Side-chain substitutions in a minibinder against inositol-phosphate phosphatase

The target was an inositol-phosphate phosphatase from jawed vertebrates, possibly a single domain of it. Its site combined largely nonpolar helical surfaces with neighboring polar loops. All structures and binding effects described here were computed, not measured.

Target sequence: MSIIGVKALEAWAMVHGGSNVSVRKSYNKKNPKVIISRSHTGTGKAFAQKVFGNDSDIIEAGGAGYKVLSLLDIPDDKQPDHADVYLHVTDIKKWDICAGNALLEALGGQITTLKGNTINYSNTELSEDGLLASIGMPHKELLDKLPDLKSMKTR

Starting 88-residue binder: GSKEAKKKLKEVLKEAEKIRKKAGMSKKKLKEIIKIRIKYLESGGGESLDKEISKIPKTLNPKQKEAFYKIFAYFFFFFFYLKLNSNN

In silico complex, binder last:
């Protein structure tokens, strides 16, 4: 577990006055609602459809933190639309993902690259090889469904 | 309200100072981090801002880089609190 993960729930509690964020009671493992980053190229949507089917339920949204919060239950009238899995297929800056990463890990979830590697916050600023975020679901089983990113980038 | 938001800000700043001290980070560097975090909130990001942000970790050792991301995360939670409690 990263050093950031231990402090995220404390930070959330300090700012939001306690345990007002939680893992949801159920997630749709077989037909997950997938939240992805907005992209005018459509690469993320195409990748998600290849993994989960052309009829899969896909939400496009901005903000990496917002997308992590969509995996969680926030008892507030401004709850983001619920999603089951957060997927991102391109490189991403670590300052965009660090808050969500910390929060999700503190609650027992995971953020990894699409290759299953954890994010290192002590070296370079760019996280390569995409992003997969999940909680309440077997993260390894999700990773096993993913095609090789190289096979998706026209050979 | 506004009084509650100011109290929460003081608490976030106090925790950021603890993180700064543990990592051996200067007070000047902490001010830079907070300033750029506010710009990030106001603009929503972008390539030009990413270039500004990237200058900060390049001056930091590995322990200080971890502190930078912790501070960035703390301010994300605070600004999300403000957004949820906005009367916009």
């Amino acid at each position: 577990m990263s050093i950031i993960g231990v402090k995220a729930l404390e930070a959330w509690a300090m700012v939001h006055g306690g345990s007002n964020v939680s893992v949801r009671k159920s997630y749709n493992k077989k037909n997950p609602k997938v939240i992805i980053s907005r992209s005018h190229t459509g690469t993320g949507k195409a990748f998600a459809q290849k993994v989960f089917g052309n009829d899969s339920d896909i939400i496009e949204a901005g903000g990496a933190g917002y997308k992590v919060l969509s995996l969680l239950d926030i008892p507030d009238d401004k709850q983001p639309d619920h999603a089951d899995v957060y997927l991102h297929v391109t490189d991403i800056k670590k300052w965009d993902i660090c808050a969500g990463n910390a929060l999700l890990e503190a609650l027992g979830g995971q953020i990894t690259t699409l290759k299953g590697n954890t994010i290192n916050y002590s070296n370079t600023e760019l996280s390569e090889d995409g992003l997969l975020a999940s909680i309440g679901m077997p993260h390894k089983e999700l990773l096993d469904k993913l095609p090789d990113l190289k096979s998706m980038k026209t050979r | 309200g506004s009084k509650e938001a100011k109290k929460k800000l003081k608490e976030v700043l106090k925790e950021a100072e603890k993180i700064r001290k543990k990592a051996g980070m200067s007070k000047k560097k902490l001010k830079e981090i907070i300033k750029i975090r506010i710009k990030y909130l106001e603009s929503g990001g972008g390539e030009s801002l990413d270039k500004e942000i990237s200058k900060i970790p390049k001056t930091l050792n590995p322990k200080q880089k971890e502190a930078f991301y912790k501070i960035f995360a703390y301010f994300f939670f605070f600004f999300f609190y403000l957004k949820l409690n906005s009367n916009n």

The binder initially laid helix 4 across the site, with Y69 against target K94, W95, C98 and Y121. Helix 3 also met target W95, and helix 1 reached target M14 and V15. Each mutant was compared with the parent sequence, meaning the best design up to that point.

The first mutant combined I to L at position 53 with Y to R at position 74, and predicted affinity was lower. In helix 3, L53 still lay against target W95, but in helix 4, R74 lost the tyrosine's contacts with target A11 and M14. The binder shifted, and its K8 lost hydrogen bonds to the target backbone. A charged side chain probably suited this nonpolar patch poorly.

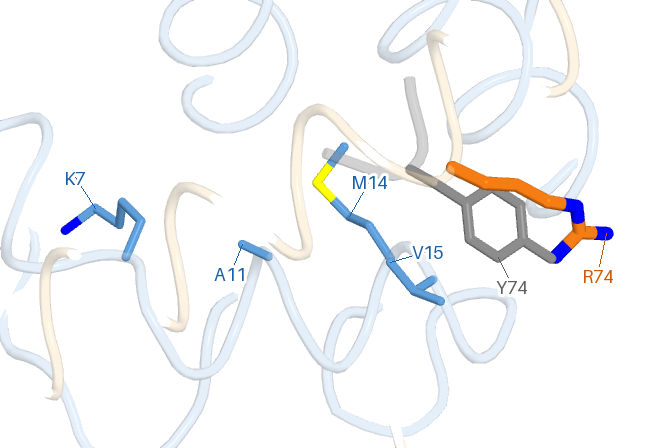
Y to R at position 74, with the old side chain gray, the new one orange, and target K7, A11, M14 and V15 blue. Each close-up shows one of several predicted models, with close polar atoms joined by dashes; a bond that most other predictions lack is treated as absent in the text.

Substituting E to D at position 15 and F to I at position 72 brought a large predicted loss. Binder E15 in helix 1 had only grazed target M14, whereas F72 in helix 4 had rested on target W95. No reliable binding mode emerged, possibly because isoleucine could not replace the ring's broad surface.

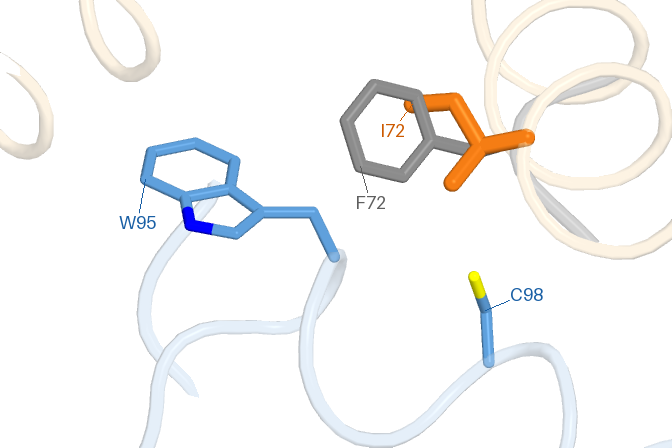
F to I at position 72, overlaid on the parent pose beside target W95 and C98.

With V to F at position 12 and Y to D at position 69, the modelled interface deteriorated sharply. Binder V12 in helix 1 had made little contact, while Y69 had fitted between target W95 and Y121. The mutant could not be placed with confidence, but burying a carboxylate there would plausibly be costly.

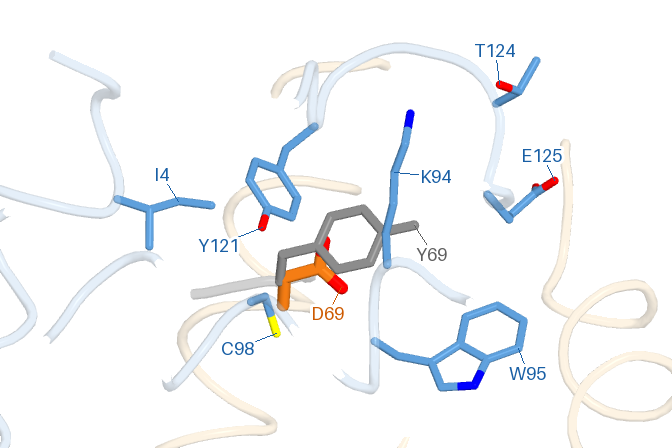
Y to D at position 69, overlaid on the parent pose among target K94, W95, C98 and Y121.

For D to W at position 50 with I to M at position 53, the predicted effect was strongly negative. Both helix 3 residues had touched target W95, and D50 had also hydrogen-bonded to it and formed a salt bridge with target K93. The new pose was uncertain, perhaps because tryptophan could not reproduce those polar interactions.

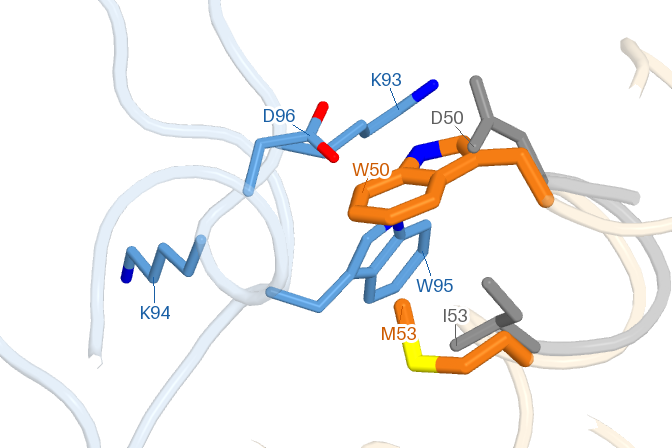
D to W at position 50 and I to M at position 53, overlaid on the parent pose near target K93, W95 and D96.

Changing E to L at position 66 and F to Y at position 68 left predicted affinity much lower. In helix 4, E66 had leaned on target S122 and F68 had brushed target W95. These modest contacts did not explain the loss, and no dependable pose remained.

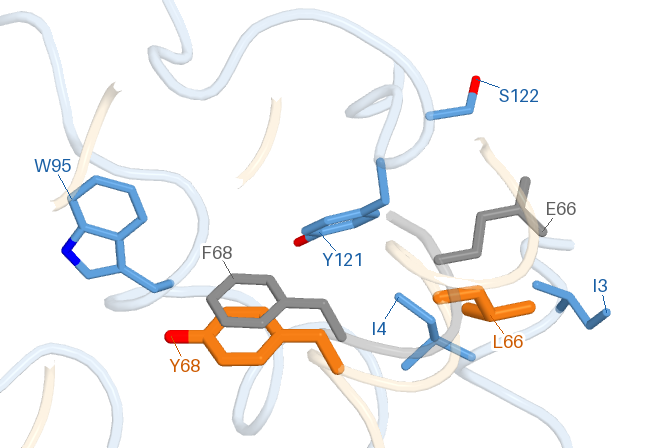
E to L at position 66 and F to Y at position 68, overlaid on the parent pose near target W95, Y121 and S122.

The mutant carrying F to I at position 72 and A to F at position 73 showed a large predicted loss. Its placement was unresolved. Binder A73 in helix 4 had sat against target C98 and A99, where phenylalanine may have lacked room, although the removal of binder F72 could also have been responsible.

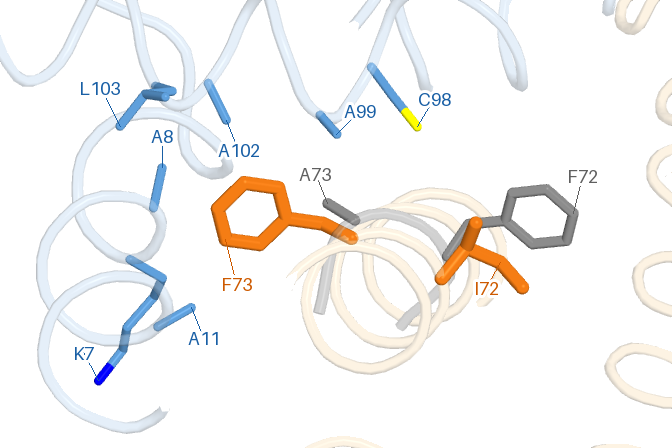
A to F at position 73 and F to I at position 72, overlaid on the parent pose near target C98, A99 and A102.

When I to T at position 53 accompanied L to E at position 84, the modelled interface deteriorated severely. Binder I53 had contacted target W95, and L84, late in helix 4, had contacted target K78. Glutamate can pair with lysine, but no credible pose supported that here, and both substitutions reduced nonpolar surface.

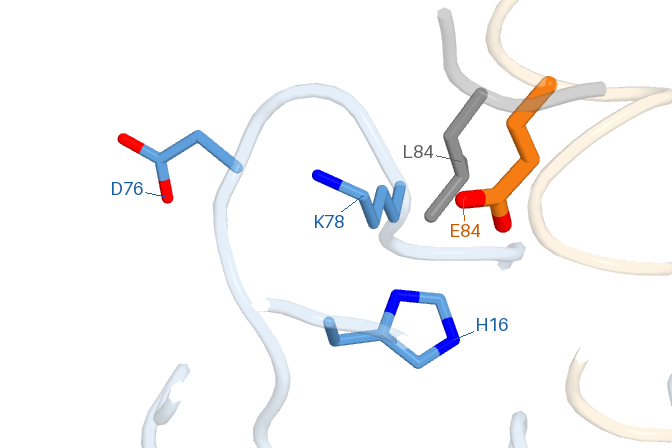
L to E at position 84, with target H16, D76 and K78.

Pairing E to M at position 11 with Y to I at position 69 had a strongly negative predicted effect. Binder E11 in helix 1 had touched target M14. The new contacts could not be assigned, but branched isoleucine probably could not span target W95 and Y121 as tyrosine had.

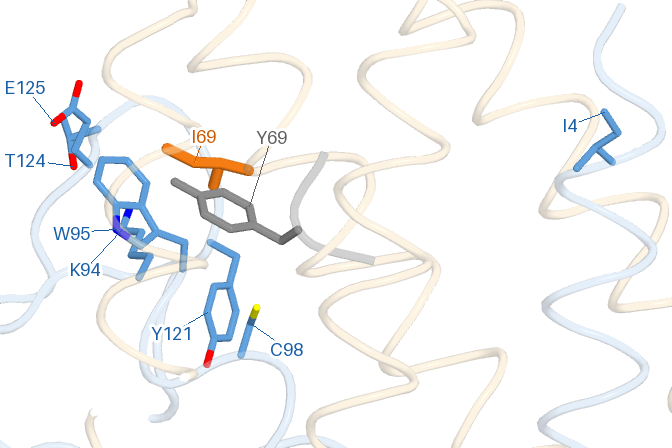
Y to I at position 69, with target K94, W95, C98 and Y121.

Substituting I to V at position 36 and F to L at position 80 brought a large predicted gain. Position 36 in helix 2 had no persistent target contact with either residue. In helix 4, L80 kept the contact with target L69 and released target W12. Binder E66 gained a backbone hydrogen bond with target Y121 and L84 reached target P75, while helix 1 lost contacts with target M14 and V15. The smaller leucine may have let helix 4 settle better, though neither substitution was tested alone. This mutant became the parent sequence.

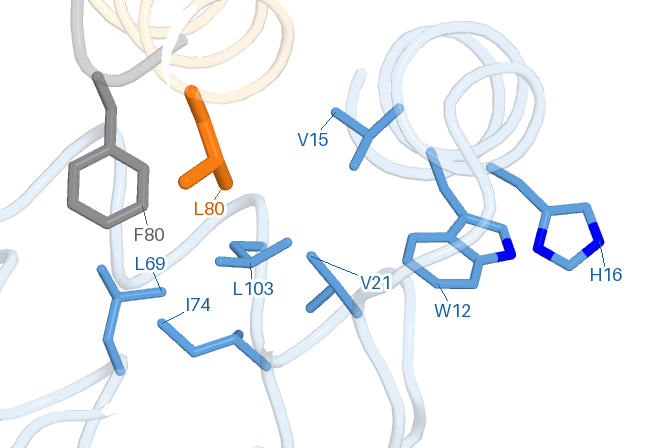
F to L at position 80, with target W12, L69 and I74.

With K to T at position 65 and Y to I at position 69, predicted affinity was far lower. Binder K65 in helix 4 had lain along target S122 and N123, hydrogen-bonding to the latter's backbone. Shortening it while removing the Y69 ring probably loosened the hold on this loop, and the pose became indeterminate.

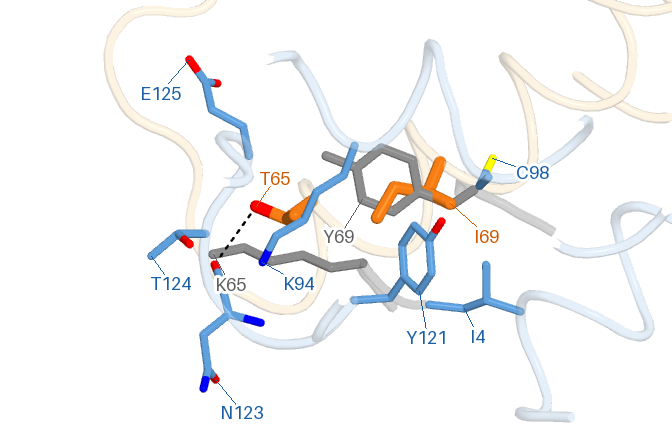
Y to I at position 69 and K to T at position 65, with target K94, Y121 and N123.

Changing K to F at position 8 and G to S at position 46 left predicted affinity essentially unchanged. In helix 1, K8 had only skimmed target M14, whereas F8 met target V15. Loop position 46 made no lasting contact either way. Binder K65 lost its hydrogen bond to target N123, perhaps offsetting the new packing, and the parent sequence was retained.

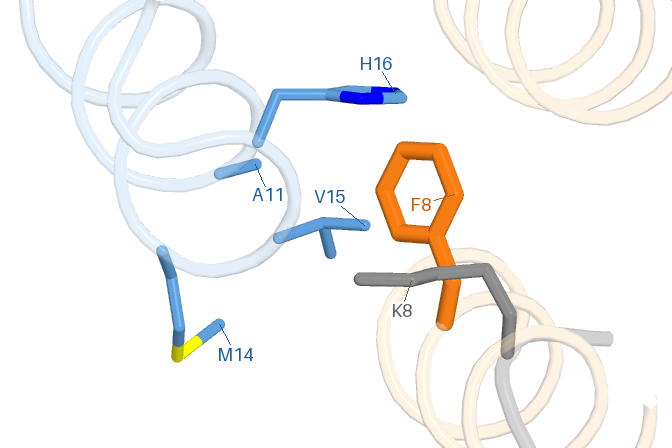
K to F at position 8, with target M14 and V15.

For P to M at position 62 with E to W at position 66, the predicted loss was large. Both original residues, early in helix 4, had adjoined target S122, and E66 had supplied the backbone bond to target Y121. No trustworthy pose was obtained, possibly because the bulkier side chains crowded this loop.

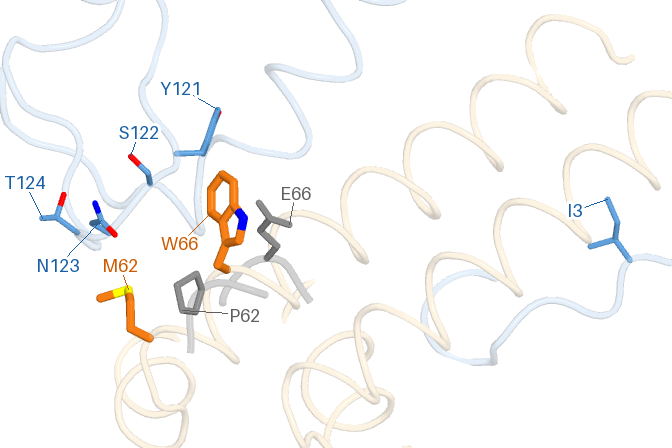
E to W at position 66 and P to M at position 62, with target Y121, S122 and N123.

After F to S at position 77 and L to F at position 84, the modelled interface deteriorated markedly. In helix 4, F77 had engaged target V15 and A102, but in the shifted pose S77 met only target A11. Binder F84 gave up the leucine's contacts with target I74, P75 and K78. Lost nonpolar packing at either position could have accounted for the result.

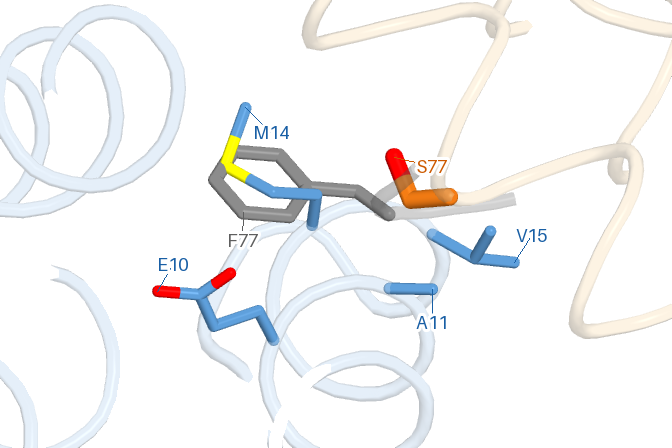
F to S at position 77, with the parent binder overlaid on the new pose near target A11, M14 and V15.

Combining Y to F at position 69 with L to W at position 80 gave much lower predicted affinity. Both residues kept their partners, and binder Y40 stopped packing against target W95, so the contacts explained little of the loss. The missing hydroxyl or the added bulk beside target L69 may have mattered.

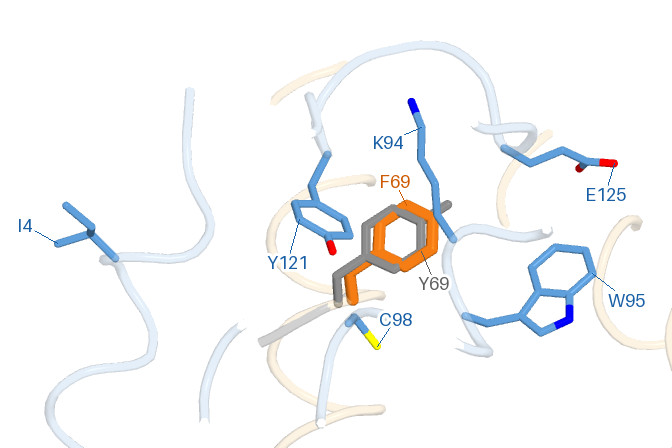
Y to F at position 69, with target K94, W95, C98 and Y121.

For P to H at position 57 with F to Y at position 76, the predicted effect was positive. In helix 3, proline had touched only target E125, while histidine also reached target W95 and T124. In helix 4, Y76 kept target A99 and added G65. Binder S54 exchanged its contact with target W95 for a hydrogen bond to target E125, and binder Y74 met target M14. Rings bearing polar groups plausibly suited these partly polar surroundings, although their contributions were not separated. Both substitutions passed into the parent sequence.

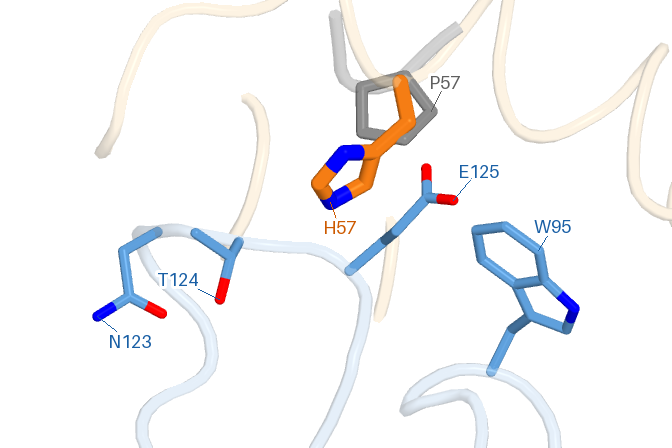
P to H at position 57, with target W95, T124 and E125.

The mutant with P to V at position 62 and F to W at position 72 showed no clear predicted change. Binder W72 stayed against target W95, hydrogen-bonded to its backbone and reached target C98. However, V62 nearly lost target S122, E66 lost its bond to target Y121, and F77 left target A11 and V15. These changes apparently cancelled, and neither substitution was kept.

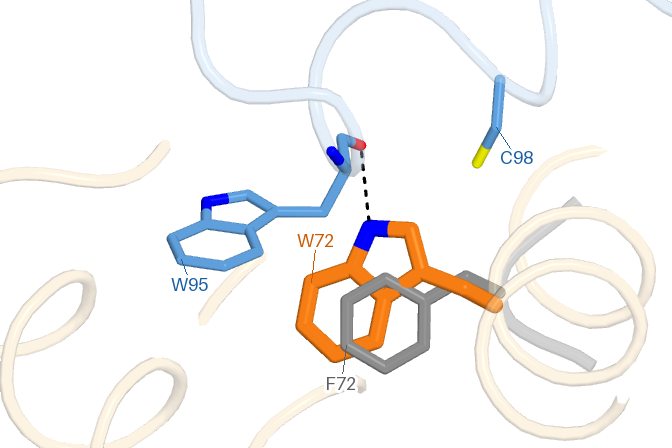
F to W at position 72, with target W95 and C98.

With V to A at position 12 and F to I at position 77, the predicted effect was about neutral. Binder A12 lost the valine's contact with target M14, and I77 met target W12 in place of A11, V15, A99, A102 and L103. Alternative nonpolar packing and a new salt bridge from binder E15 to target K7 may have compensated. The parent sequence stood.

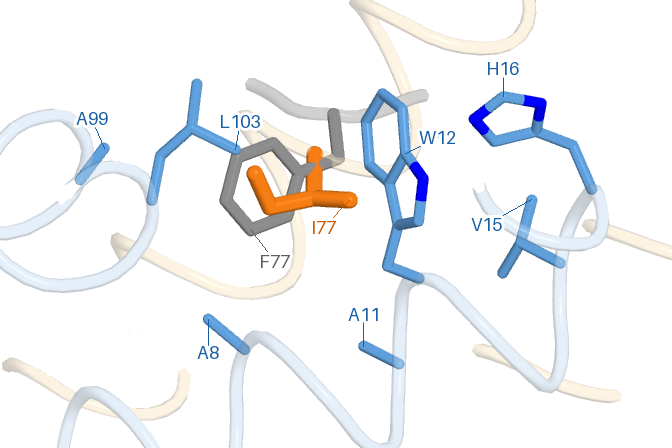
F to I at position 77, with target A11, W12, V15, A99 and L103.

The best design therefore carried I to V at position 36, P to H at position 57, F to Y at position 76 and F to L at position 80. Its interface was confidently modelled, with a large predicted gain over the start.

Final sequence: GSKEAKKKLKEVLKEAEKIRKKAGMSKKKLKEIIKVRIKYLESGGGESLDKEISKIHKTLNPKQKEAFYKIFAYFYFFFLYLKLNSNN

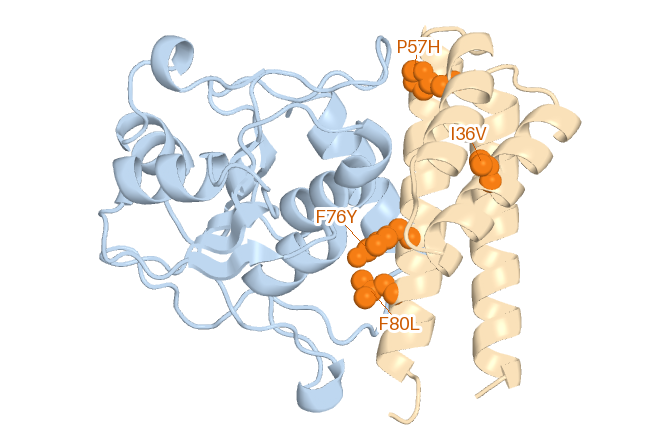
The whole final complex, with the target pale blue, the binder pale orange and side chains that differ from the start as orange spheres.

Overall, the predictions favored a binder that enclosed target W95 with tyrosine at 69, an aromatic ring at 72, isoleucine at 53, histidine at 57 and a hydrogen-bonding aspartate at 50. Along helix 4 they favored small A73, tyrosines at 74 and 76, a sizeable nonpolar residue at 77 and leucines at 80 and 84, with K65 and the E66 backbone hydrogen-bonding to the target loop at N123 and Y121. Helix 1 contacts appeared more dispensable. Because substitutions came in pairs, these individual preferences remained inferences. The changes to avoid were replacing Y69, putting charged or small polar residues on the nonpolar contact face, and adding large rings at binder positions 50, 66, 73 or 80.